# Shaping a nanobody against a DUF2384 domain-containing protein

The target is a DUF2384 domain-containing protein: MTGLQDEAHAALVDLAGRIMLTHDIDSDHAMRLLSIDRAEAEDMIHLGRLWSPVGVVRAERLRLFINILIRLEWRLNHDSRAIRHAMNLPLDALGGAAPADRFGGSLEDLRELRSAIDTVAAPTIKWWRVGH

The starting nanobody, numbered sequentially rather than by an antibody scheme: QVQLVESVGGLVQPGDSLRLSCAASGPNFDSYSMAWFRQVPGKEREFVSHIYRGVITFYADSVEGRFTISRDSAKRTVYLQMNTLAPEDTAAYYCAAIDRRRVLIGLASAYDSWGQGTLVTVSS

All structures here are computed, so every effect on binding is a prediction rather than a measurement.

## CDR2 and the surface around target Leu15

What happens with Y59R in CDR2 and G106N in CDR3? Computed binding goes down. Binder position 59 makes no lasting contact either way, while Asn106 hydrogen-bonds to target His78 where glycine only grazed Trp74. However, the nanobody shifts, and its Ile56 leaves target Leu15, which may cost more than the new bond returns.

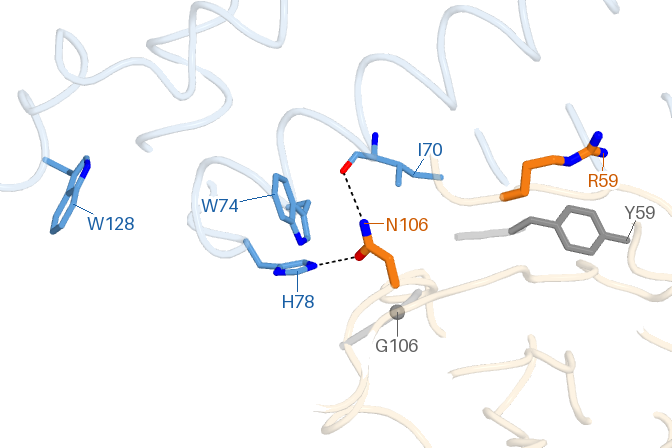
G106N and Y59R with target Trp74 and His78; close-ups show old side chains in gray, new ones in orange and target residues in blue. Only one of the repeated predictions is pictured each time, with dashes for its possible hydrogen bonds; the discussion ignores those that don't recur across predictions.

How does CDR2 take V55T, I56R and Y59W together? Computed binding falls steeply. The mutant cannot be placed reliably, so its contacts are unknown. Of the three original residues, only Ile56 sat firmly on the target, against Ala11, Leu12 and Leu15. Putting a charge on that nonpolar patch is a plausible cause, though it is not tested separately.

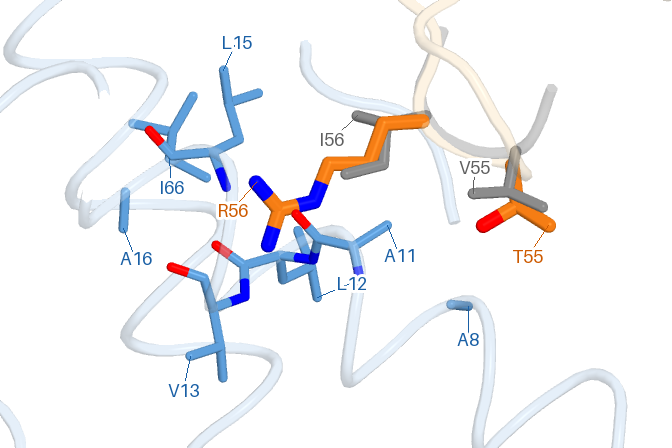
I56R and V55T, laid onto the earlier pose, near target Ala11, Leu12 and Leu15.

And I56F alone, which keeps the position hydrophobic? Computed binding goes down. The ring reaches the same target residues as isoleucine, but neighboring binder Phe58 loses its hold on target Leu15 and Ile66. The extra bulk probably disturbs how the two side chains share this surface.

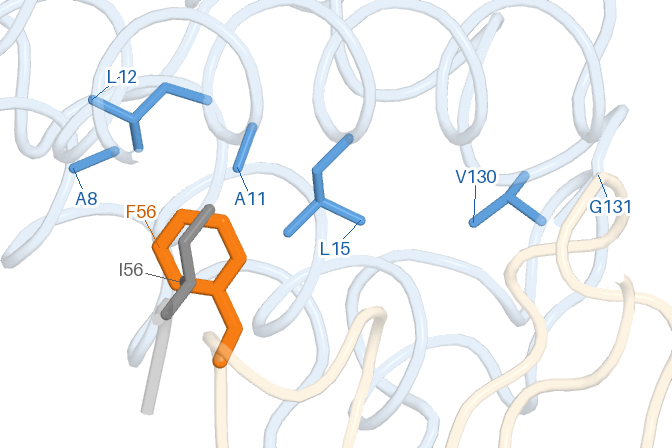
I56F beside target Ala11, Leu12 and Leu15.

What about T57D in CDR2 with R100K in CDR3? This pair lowers computed binding. Asp57 forms a salt bridge and a backbone hydrogen bond with target Arg63, where threonine had no steady partner, and Lys100 only brushes target Arg18, as arginine did. The nanobody moves and its Ile56 again leaves target Leu15, suggesting that a new charge pair need not repay disturbed packing.

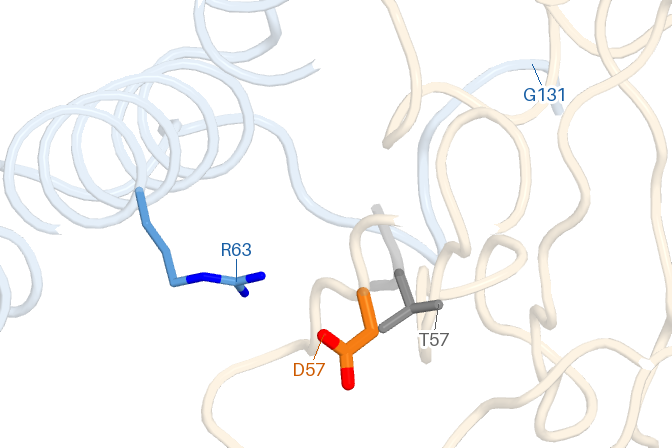
T57D with target Arg63 and Gly131.

## The span from target Asp14 to His78

Where do Y52H and F58I in CDR2, plus R102L in CDR3, take us? Computed binding goes up, and this mutant replaces the starting sequence as the working design. His52 keeps tyrosine's hydrogen bond to target Asp14 and lies against Ala11 and Arg18 as well as Leu15. Leu102 gives target Leu21 and Thr22 a nonpolar partner, whereas arginine had no stable contact. Ile58 trades target Leu15, Ile66 and Ile70 for Trp74. Nearby, binder Arg101 gains a salt bridge to target Asp14, and both it and Arg100 gain backbone hydrogen bonds to target Arg18. No one substitution can claim the gain.

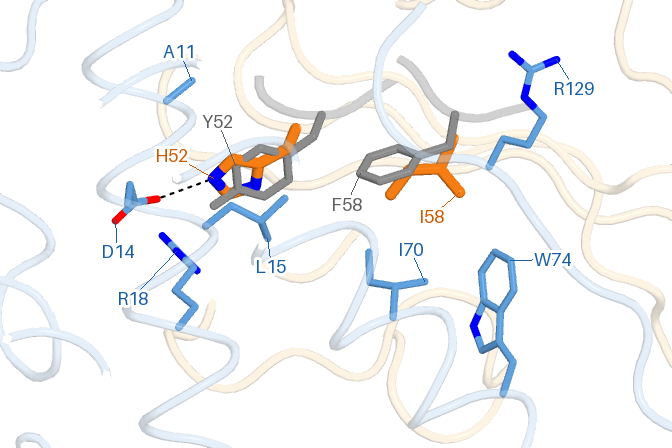
Y52H and F58I with target Asp14, Leu15, Arg18 and Trp74.

Suppose CDR3 now receives R100L and L102W? Computed binding drops. Leu100 loses the backbone bond to target Arg18, and Trp102 gives up leucine's contacts with target Leu21 and Thr22. As the pose changes, binder His52 also loses its bond to target Asp14. More hydrophobic surface seems of little use unless it settles against the target.

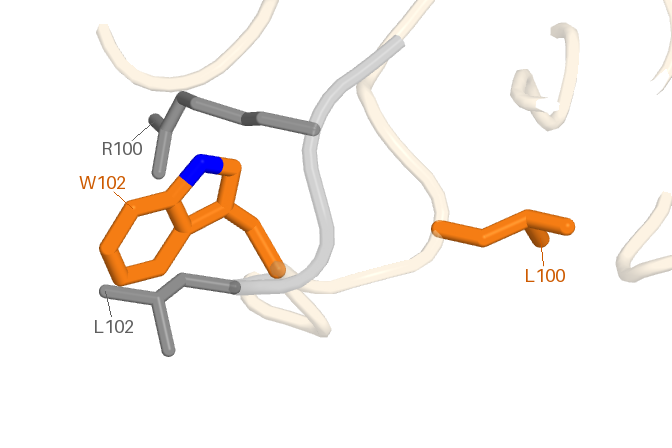
L102W and R100L, with the old binder laid onto the new pose and no target residue near enough to draw.

Further along CDR3, what do I105L and L107H do? They bring computed binding down. Leu105 still touches target Leu15 and adds Ile70, but lacks isoleucine's backbone hydrogen bonds to Trp74 and His78. Binder His107 rests on target His78 as leucine did. Isoleucine branches close to the main chain, which may help position the loop for those bonds.

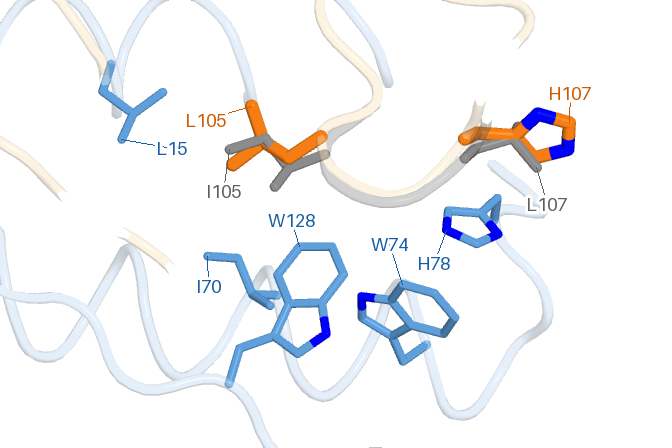
I105L and L107H with target Leu15, Ile70, Trp74 and His78.

What if I58S shrinks a CDR2 side chain while L104F enlarges one in CDR3? Computed binding goes down sharply. Ser58 loses target Trp74 and scarcely reaches Ile70, while Phe104 keeps target Thr22 but exchanges His78 for His23. The nanobody shifts, and its Ile105 loses the backbone bond to target His78. Serine is probably too small and polar for this patch, although either substitution could be responsible.

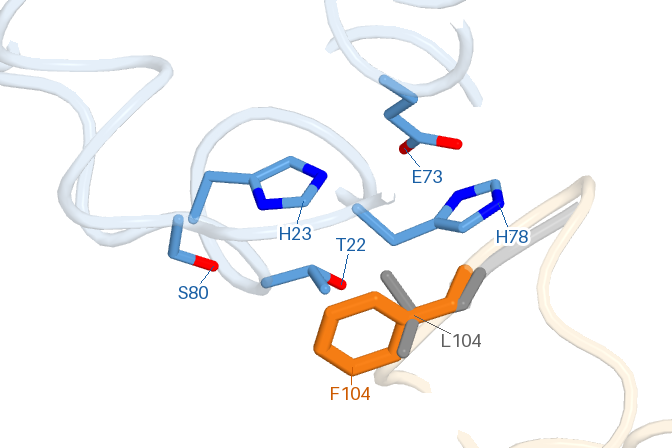
L104F among target Thr22, His23 and His78.

What does I58F, a return to the starting residue, do by itself? Computed binding rises, and the working design takes Phe58 back. In place of isoleucine's contact with target Trp74, the ring covers Leu15, Ile66, Trp128 and Val130, a broad hydrophobic surface that appears to suit it. The earlier triple mutant therefore probably improved in spite of F58I.

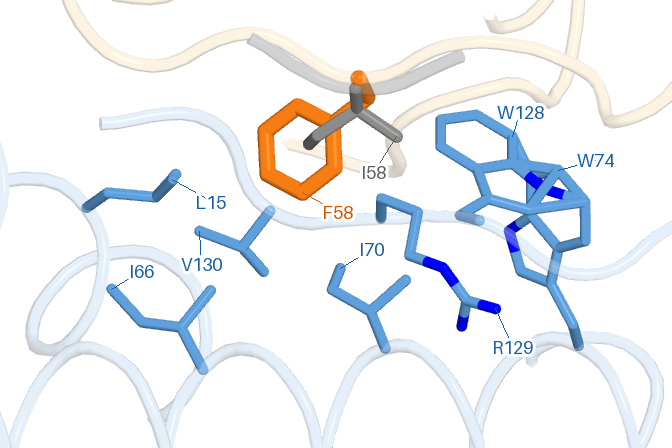
I58F with target Leu15, Ile66, Trp128 and Val130.

## The target helix around Arg18

How do H52Y and I56F in CDR2 combine with V103I in CDR3? Computed binding goes down. Tyr52 adds a hydrogen bond to target Arg18, and Ile103 extends beyond valine's reach to target Leu15 and Ile19. Yet binder residues 56, 58 and 105 all lose target Leu15. As before, phenylalanine at 56 comes with poorer packing by its neighbor, which may outweigh the additions.

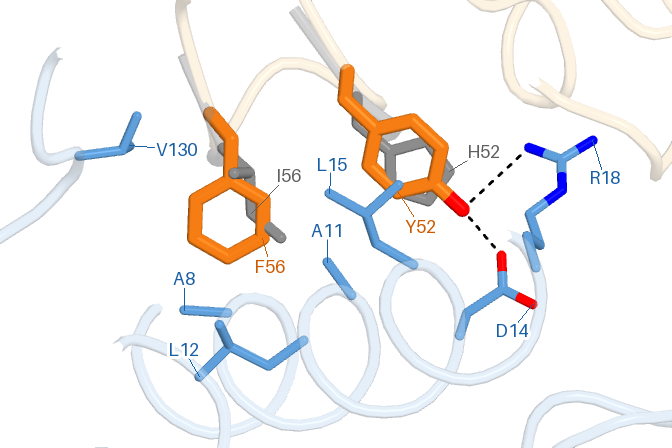
H52Y and I56F with target Ala11, Asp14, Leu15 and Arg18.

And if V103I is paired instead with D99S, also in CDR3? Up goes computed binding, and both substitutions join the working design. Ile103 keeps valine's contact with target Arg18 and its backbone bond to Thr22, while the longer side chain reaches nonpolar Leu15 and Ile19. That is a tempting explanation, since binder residue 99 has no steady contact before or after, but removing its charge could also matter.

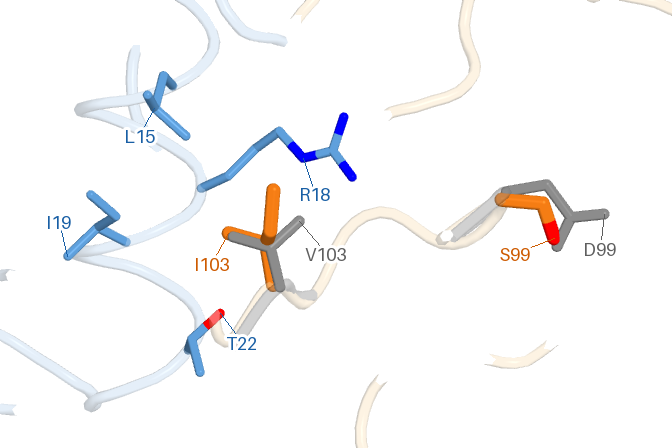
V103I and D99S with target Leu15, Arg18, Ile19 and Thr22.

What follows from H52Y with I103L? Computed binding falls a long way. Tyr52 again hydrogen-bonds to target Arg18 but here leaves Ala11, and Leu103 no longer touches target Ile19. Binder Arg101 also loses its bonds to the backbone of target Met44 and His46. These modest-looking substitutions may unsettle the polar network beside them.

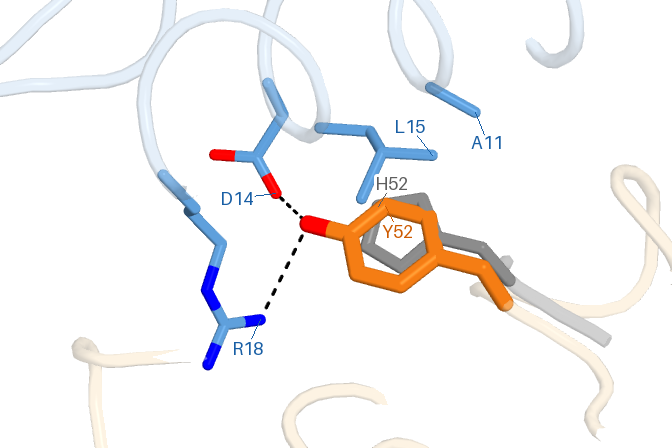
H52Y beside target Ala11, Asp14, Leu15 and Arg18.

How does the interface respond to H52D, R101I and L104F? Computed binding drops steeply. Asp52 pairs with target Arg18 but also sits near the like charge of Asp14. Ile101 still rests on target Arg18 and Leu21, yet cannot supply arginine's salt bridge to Asp14 or its hydrogen bonds to the backbone of Met44, Ile45 and His46. Phe104 adds target His23, the pose shifts, and binder Arg100 and Ile105 lose their backbone bonds. Repulsion and the lost polar network are both likely contributors.

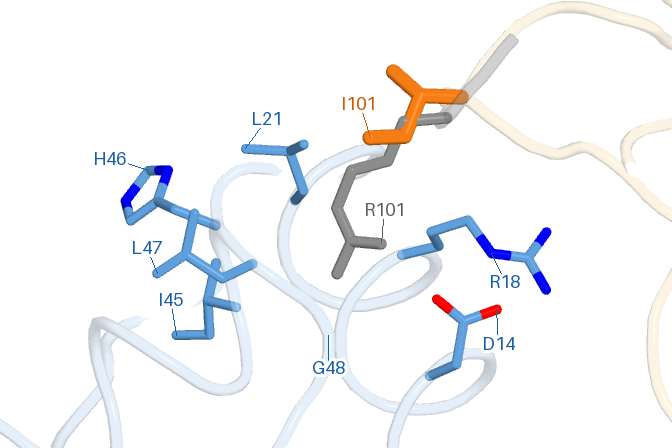
R101I with target Asp14, Arg18, Leu21 and His46.

## CDR3 between target Thr22 and Trp74

What of the conservative set Y59F, I103L and I105V? Computed binding declines. Binder position 59 stays at the margin, and Leu103 again misses target Ile19. Val105 loses isoleucine's packing on target Leu15 and Ile70 and its backbone bond to Trp74. Valine shares isoleucine's branching and leucine its size, so position 105 may need both features.

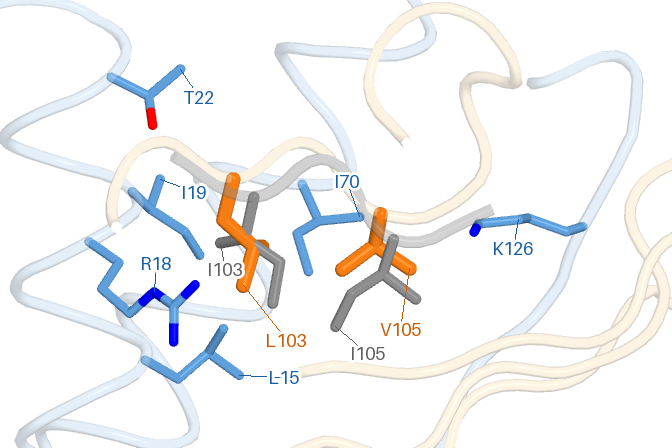
I103L and I105V with target Leu15, Ile19, Thr22 and Ile70.

What happens when L102Y and L104P replace two CDR3 leucines? Computed binding goes far down, and no trustworthy pose emerges to show why. The leucines had covered target Leu21, Thr22 and His78. Proline may distort a loop that bonds through its backbone, and tyrosine may be too bulky at 102.

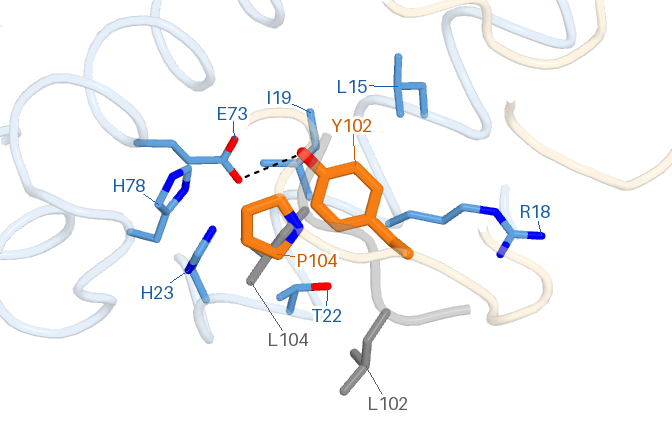
L102Y and L104P with target Arg18, Thr22 and His78.

## The interface as a whole

The best design carries Y52H, D99S, R102L and V103I, with Phe58 restored. Its modelled interface is confident, and its computed binding is far above that of the start.

Its sequence: QVQLVESVGGLVQPGDSLRLSCAASGPNFDSYSMAWFRQVPGKEREFVSHIHRGVITFYADSVEGRFTISRDSAKRTVYLQMNTLAPEDTAAYYCAAISRRLILIGLASAYDSWGQGTLVTVSS

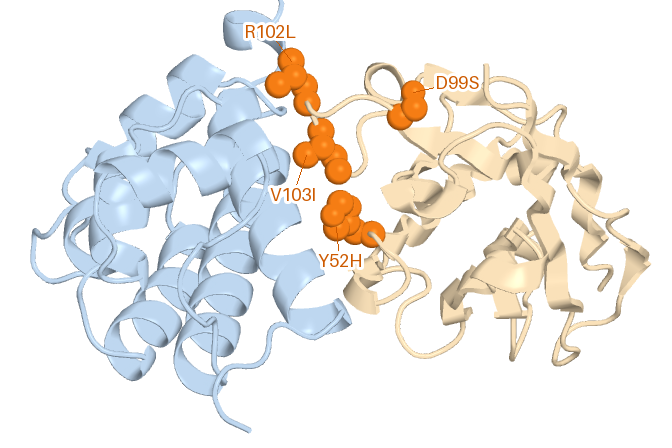
The final complex, with the target in pale blue, the binder in pale orange and side chains that differ from the start as orange spheres.

What, then, does this target want? The predictions favor closely fitted hydrophobic side chains around target Leu15: phenylalanine at binder position 58 and isoleucine at 56, 103 and 105. Leucines at 102, 104 and 107 extend that cover over target Leu21, Thr22 and His78. On the polar side, they favor binder His52, Arg53 and Arg101 around target Asp14, with Arg101 also reaching the target backbone from Met44 to His46, and CDR3 keeping its backbone bonds to target Arg18, Thr22 and Trp74.

The predictions disfavor mutants with extra bulk or charge at binder position 56, smaller residues at 58, an acid at 52, no arginine at 101, rings at 102 or 104, or near relatives of isoleucine at 103 and 105. Only I56F and I58F are tested alone, so the other preferences are inferred from combinations. Across these models, a new hydrogen bond or salt bridge seldom appears to make up for disturbing the packing already there.